Nanobody design against the RNA-binding protein KhpA

The target was KhpA, a small RNA-binding protein from Clostridia. The site spanned a helical face, an adjoining loop and the neighbouring strands.

Target sequence: MEQLLLDIAKALVDYPDQVSVSSRMSEDGGMMVLELSVAPEDMGKVIGRNGKIARALRSVIKAASIHNSLRCTLEII

Starting nanobody (VHH): QVQLQESGGGLVQPGGSLRLSCAASGSISSLYGVGWYRQPPGKQREWVATILRRGNIYYADSVKGRFAISRDNAKNTVYLQMNDLKPEDTAVYYCNADLGLDNSWGQGTQVTVSS

Predicted starting complex, target first:
């Protein structure tokens, strides 16, 4: 899932070399949180005009988490 | 669920200032982010500014240096200070709370910049 998010995010931005994805477990251990970082100049591209890109990214992660039997969410940092 | 209520909109002359408020019905400190969006007349809603859970702040290019987003976790309120307002800033401004897999939107507050 991390590589999928990384690939999509790199395709959306002007500074793909500044894109990073990491994962952590939530404090209760029940959910994997994917943390996406982009260059500050690229934040608008990841959010999208009406917030739709961010929502689409979350939907992709939700679908992948169901397929892999993982509880997973996205946090943009 | 978090309910959001925007306030602070109004009519202002070019170069003027307004401060918008977004009051939440619950804690905002655990939200993944809170953002401001605007819908100019006859156009699609567009992103303006976001403050993330960790405190990182981001702006659309069109408002950088003129707008400042902030939050008060004790009051469960996010603010948008808008300075040096221009006619193209005229829009309905919406607050959005990022809940992770879902979002919550306010009903909007009208800002009109006209001479």
């Amino acid at each position: 899932m991390e590589q999928l998010l990384l690939d999509i995010a790199k395709a959306l931005v002007d500074y793909p070399d500044q894109v990073s994805v990491s994962s952590r477990m939530s404090e209760d251990g029940g959910m994997m949180v994917l943390e996406l970082s982009v260059a500050p100049e690229d934040m608008g591209k990841v959010i999208g005009r009406n917030g739709k890109i961010a929502r689409a990214l979350r939907s992709v992660i939700k679908a992948a988490s169901i397929h892999n039997s993982l509880r997973c969410t996205l946090e943009i940092i | 669920q978090v309910q959001l209520q925007e306030s602070g909109g109004g009519l202002v002359q070019p170069g003027g200032s307004l401060r918008l408020s977004c009051a939440a019905s619950g804690s905002i400190s655990s939200l993944y982010g809170v953002g401001w969006y605007r819908q100019p007349p006859g156009k699609q809603r567009e992103w303006v500014a976001t403050i993330l859970r960790r405190g990182n702040i981001y702006y659309a290019d069109s408002v950088k240096g003129r707008f400042a987003i902030s939050r008060d976790n004790a009051k469960n309120t996010v603010y948008l200070q808008m300075n040096d307002l221009k006619p193209e800033d005229t829009a309905v401004y919406y607050c959005n709370a990022d809940l992770g897999l879902d979002n919550s939107w306010g009903q909007g507050t009208q800002v009109t910049v006209s001479s």

Numbering is sequential along each chain and follows no antibody scheme. Structures and outcomes alike were computed rather than measured, each effect coming from a comparison of how the predicted interfaces were rated.

At the start, the binder's framework met the helical face and loop, with W47 against target M43, G44 and I47, and Y37 and R45 near target N50. In CDR2, binder Y58 lay on target P40 and M43, while binder L52, R53 and R54 faced the strands, as did Y32 of CDR1. CDR3 reached target R58 and K62.

Round 1 tried R53->D + L101->V, and the variant ranked far lower than the start. Binder R53 had formed a salt bridge with target E75, despite lying near the like-charged target R24, and L101 in CDR3 had rested on target K62. The variant could not be placed reliably, so its contacts were unknown. An aspartate facing E75 would plausibly be repelled, but the shorter valine may also have contributed.

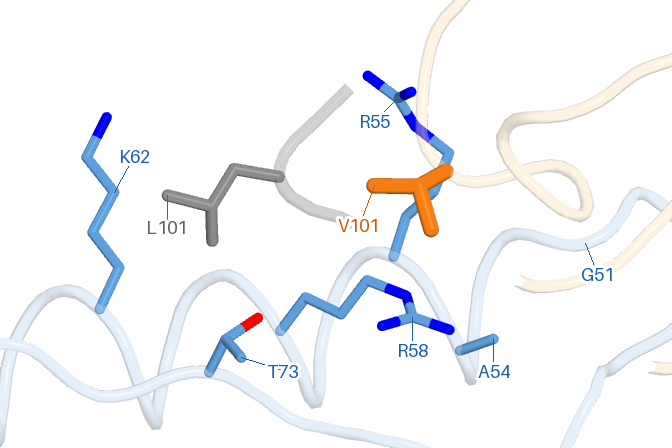
L101->V is overlaid on the earlier pose, with the old side chain gray, the new one orange and target residues, including R58, K62 and T73, blue. These views use one predicted model apiece and draw its polar contacts as dashes; the discussion ignores those that don't recur across predictions.

In round 2, D98->T had a strongly negative predicted effect. This CDR3 aspartate had made a salt bridge with target R58, and without it no dependable pose emerged. Threonine can form hydrogen bonds but carries no charge, which suggested that the charge pairing helped anchor the loop.

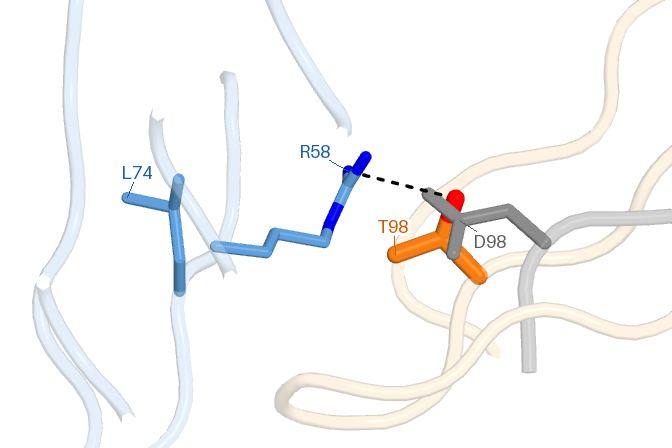
D98->T is shown with target R58 and L74.

Round 3 combined Y32->V + R54->S and came out behind in the prediction. Binder Y32 had lain against target T73, while binder R54 had paired with target E35 and touched I77. The variant's placement was uncertain. Both replacements were smaller and may have fallen short of the strands, though their effects could not be separated.

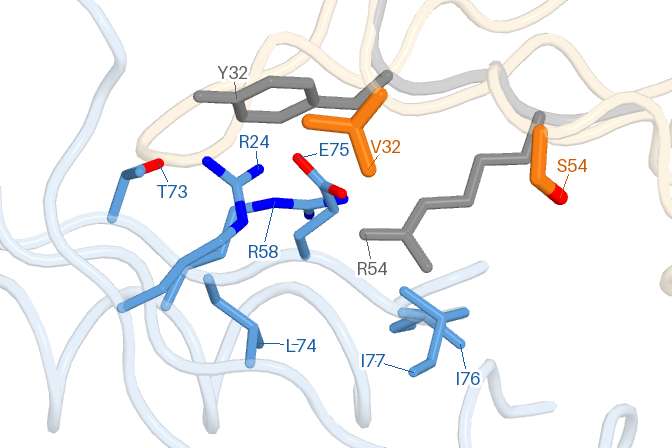
Y32->V + R54->S is shown with target R24, R58 and T73 through I77.

With D102->G in round 4, the design ranked higher. The CDR3 aspartate had held no stable contact, and the glycine only grazed target R58. The larger differences were elsewhere: binder Y37 gained a hydrogen bond to the backbone of target I47, binder W47 met target G48, and binder T50 met target I47. Meanwhile, binder Y37 and R45 lost their packing on the target's N50 and G51 loop. Glycine's flexibility, or the removal of an unpaired charge, may have let the binder settle differently. This variant became the working design.

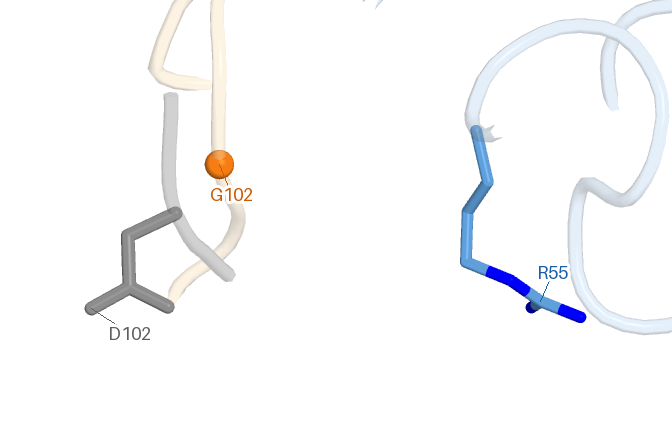
D102->G is shown with target R55.

Round 5 added L101->I + N103->Y, and the predicted effect was positive. Binder L101 had by then been lying against target R58, I61, K62 and T73, whereas isoleucine kept no consistent contact. Binder N103 had only brushed target R58, but tyrosine hydrogen-bonded to it and covered target G51 and R55. Binder Y37 and R45 also returned to target N50, R45 with a hydrogen bond. The ring's reach along the helix offered a plausible explanation, although neither change was tested alone. Both were carried forward.

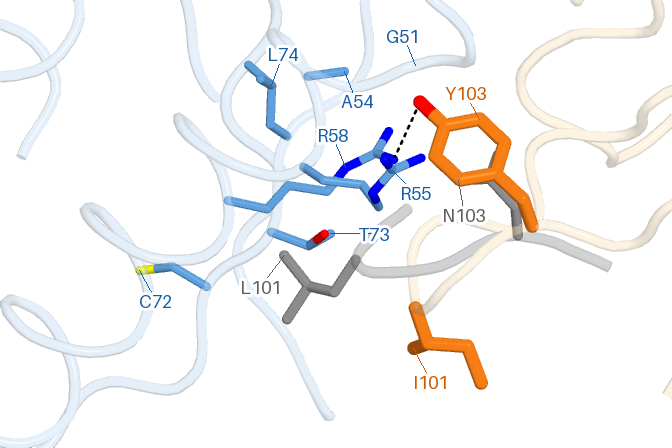
L101->I + N103->Y is shown with target G51, R55, R58 and T73.

After R53->Y + D98->W in round 6, the nanobody was far less likely to bind than the working design, by the model. The changes removed the binder's charged partners for target E75 and R58, and no trustworthy pose remained. Bulky neutral rings apparently could not stand in for those salt bridges, at least together.

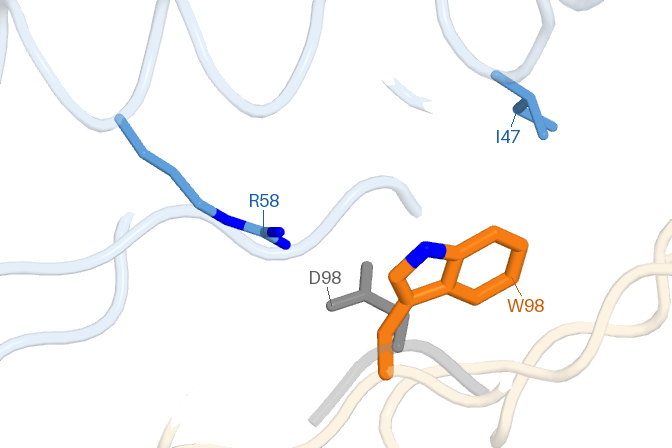
D98->W is overlaid on the earlier pose beside target I47 and R58.

Round 7, Y32->R + Y58->Q, fell far behind in the prediction. Binder Y32 had stretched along target T73, L74 and E75, and binder Y58 had covered the nonpolar patch of target P40, M43 and I47. New contacts could not be assigned with confidence. Losing flat packing surfaces in both places may have been the cost, but the share of each was unknown.

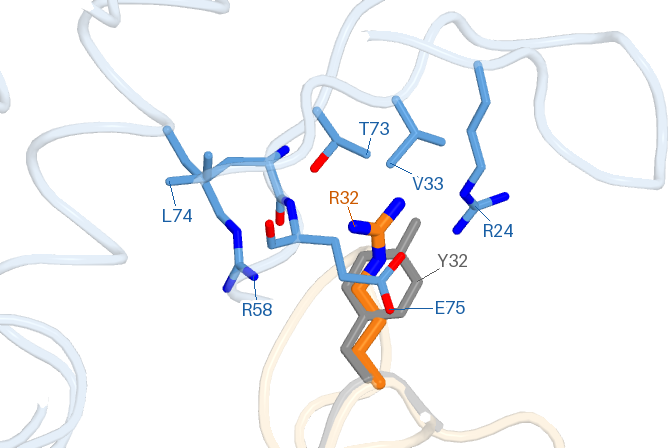
Y32->R is overlaid on the earlier pose near target V33, T73, L74 and E75.

The single change R54->E in round 8 ranked far lower. The binder's arginine had bridged to target E35 and leaned on I77, while sitting close to target R24. Glutamate could in principle have paired with R24, but the model found no convincing arrangement. The likely reading was that complementing E35 mattered more than relieving repulsion from R24.

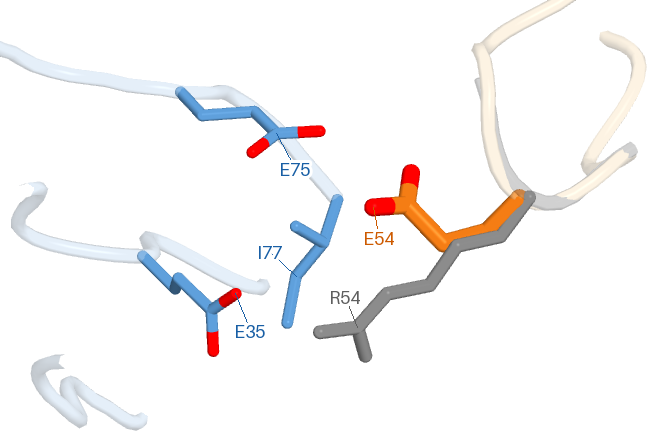
R54->E is overlaid on the earlier pose near target E35, E75 and I77.

Round 9 tried R54->F, with a large negative predicted effect. Phenylalanine offered a nonpolar surface for target I77 but no charge for target E35, and the complex was left unresolved. Since a neutral ring fared poorly too, repulsion between acids was probably not the whole explanation for round 8. The arginine itself seemed to contribute.

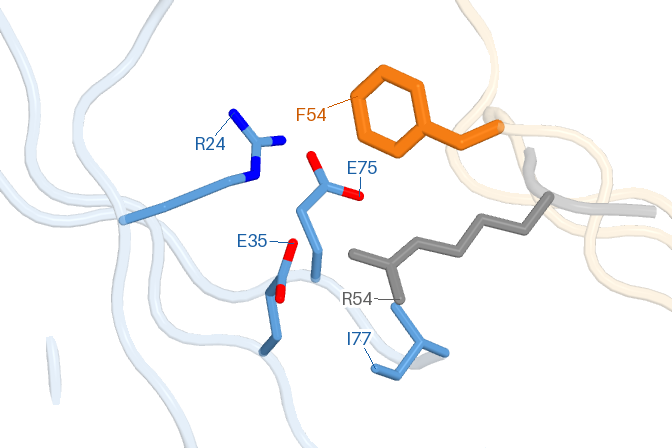
R54->F is shown with target R24, E35, E75 and I77.

In round 10, L52->N left the ranking essentially unchanged. The CDR2 leucine had rested on target I77, and asparagine kept that contact while adding a hydrogen bond to its backbone. Binder Y32 gained target V33, binder Y37 gained target G51, and binder R45 made a backbone hydrogen bond with target N50. However, the contacts with target I47 and G48 acquired in round 4 disappeared. Gains and losses may have cancelled, and the working design kept L52.

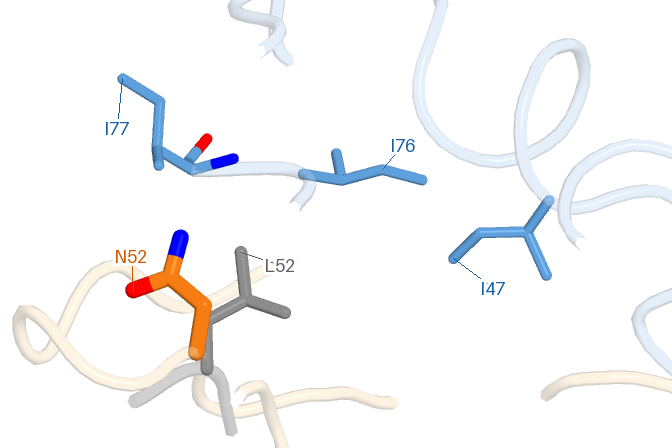
L52->N is shown with target I47, I76 and I77.

D98->F, in round 11, made binding much less likely by the model. The salt bridge to target R58 was no longer possible, and the binder had no well-defined position. With both a small polar residue and a large nonpolar one ranking far lower as single changes here, the missing negative charge was the simplest explanation.

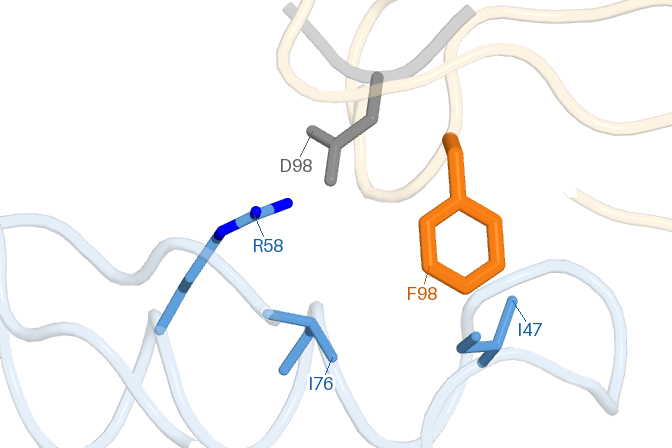
D98->F is overlaid on the earlier pose near target I47, R58 and I76.

Round 12 paired L52->D + R54->L and ranked far lower. Both original binder residues had touched target I77, and R54 had also paired with target E35. The prediction was too uncertain to show what replaced these contacts. Loss of the arginine could have sufficed, given rounds 8 and 9, though an acid beside the nonpolar I77 may have added to the cost.

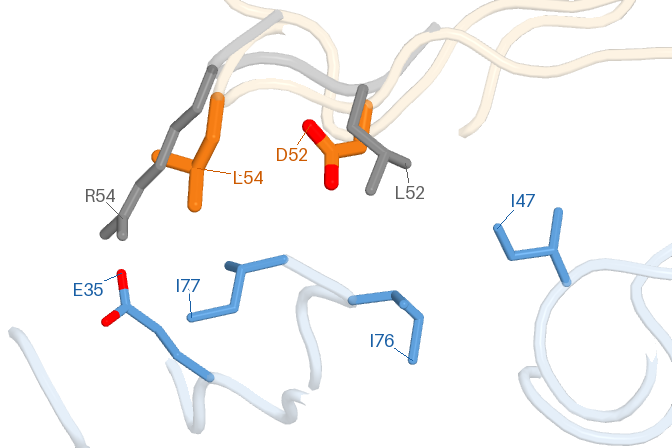
L52->D + R54->L is overlaid on the earlier pose near target E35, I76 and I77.

For Y58->D + G100->Y in round 13, the predicted effect was strongly negative. Binder Y58 had covered target P40, M43 and I47, and the backbone of G100 in CDR3 had hydrogen-bonded to target R58 and T73. No reliable pose was obtained. Aspartate is a poor match for a nonpolar patch, and a ring in place of glycine could have crowded a close backbone approach, so either change might have been responsible.

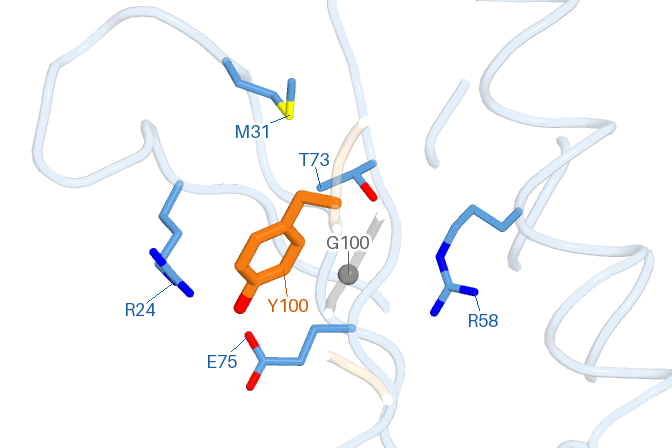
G100->Y is shown with target R24, M31, R58, T73 and E75.

Round 14 introduced L52->F + Y103->D, which came out behind in the prediction. At binder position 52, contact moved from target I77 to M43 and I76. Binder D103 formed a salt bridge with target R55 but lacked the tyrosine's packing on target G51 and hydrogen bond to target R58. Elsewhere, binder Y37 reached target G51 and binder Q44 hydrogen-bonded to target R49, while the round 4 contacts with target I47 and G48 were lost. The new salt bridge evidently did not offset the other differences, though neither change could be singled out.

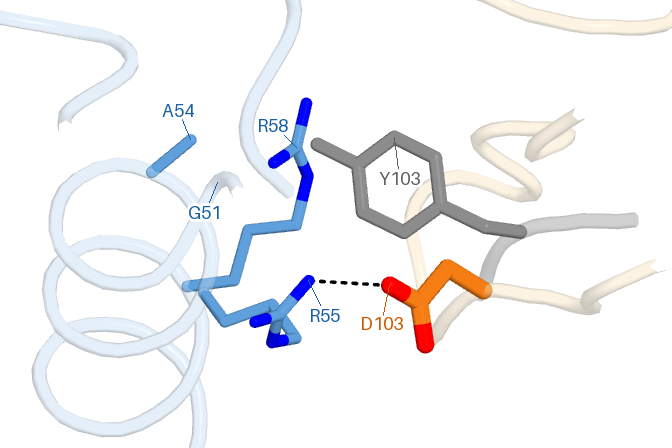
Y103->D is shown with target G51, A54, R55 and R58.

In round 15, R53->L + Y58->F ranked far below the working design. Leucine could not keep the salt bridge to target E75, whereas phenylalanine retained the ring that had lain on target P40, M43 and I47. That made the loss of binder R53 the likelier cause, but the variant's pose was unreliable and a role for the tyrosine hydroxyl could not be excluded.

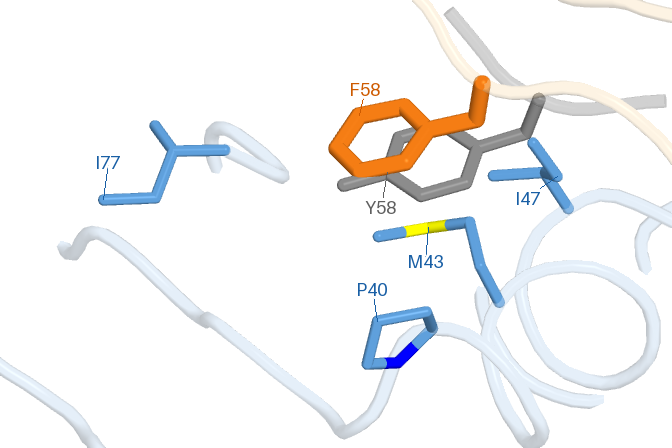
Y58->F is shown with target P40, M43, I47 and I77.

Round 16 made the CDR2 changes I57->L + Y58->R and came out ahead in the prediction. Binder position 57 had no lasting target contact before or after. The new arginine at binder position 58 stayed on target P40 and M43, presumably through the nonpolar part of its long side chain, but did not touch I47. Binder Q44 gained packing on target R49, binder W47 gained it on target M43, and binder R45 formed a backbone hydrogen bond with target N50. The round 4 contacts with target I47 and G48 were lost. Similar shifts had brought no benefit in rounds 10 and 14, so the contacts did not fully explain the result. Both changes were kept.

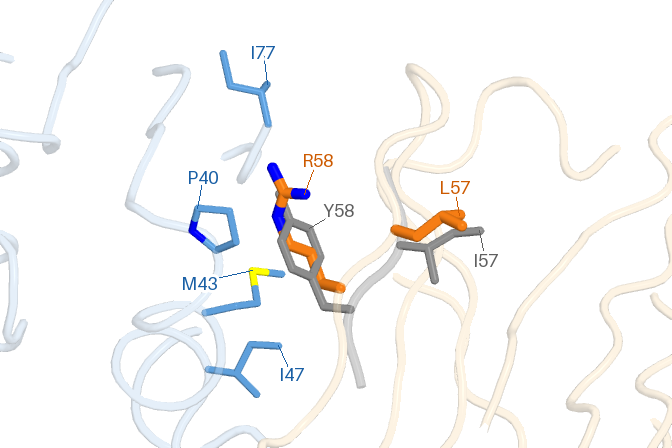
I57->L + Y58->R is shown with target P40, M43, I47 and I77.

The best design overall carried I57->L + Y58->R + L101->I + D102->G + N103->Y. It ranked far higher than the start, and its interface was predicted with confidence.

Final sequence: QVQLQESGGGLVQPGGSLRLSCAASGSISSLYGVGWYRQPPGKQREWVATILRRGNLRYADSVKGRFAISRDNAKNTVYLQMNDLKPEDTAVYYCNADLGIGYSWGQGTQVTVSS

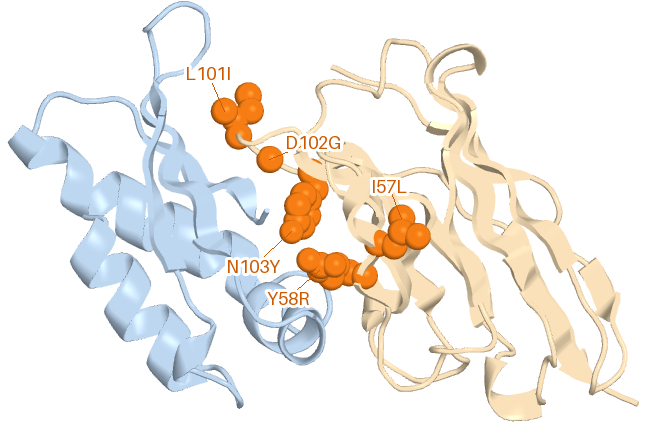
The whole final complex is shown with the target pale blue, the binder pale orange and the side chains that differ from the start as orange spheres.

Taken together, the predictions favored a binder that matched the target's charges: an acid at binder position 98 for target R58, and arginines at 53 and 54 for target E75 and E35. Single changes supported D98 and R54, whereas R53 was only ever replaced alongside another residue. The favored CDR3 also had glycine at 100, with its backbone bonded to target R58 and T73, glycine at 102, and tyrosine at 103 against target R55. Direct contact from binder position 101 appeared dispensable in that setting.

Around these, the predictions favored broad packing, with binder Y32 along the strands, binder W47 on target M43, G44 and I47, and binder Y37, Q44 and R45 at the target's R49 and N50 loop. Binder position 52 accepted leucine or asparagine, and position 58 could cover target P40 and M43 with tyrosine or, alongside L57, arginine. The clearest things to avoid were neutralizing binder D98 and neutralizing or reversing binder R54. On the weaker evidence of paired changes, the predictions also disfavored replacing binder R53, removing the ring at 32 or 103, adding bulk at 100, and putting an acid at 52 or 58.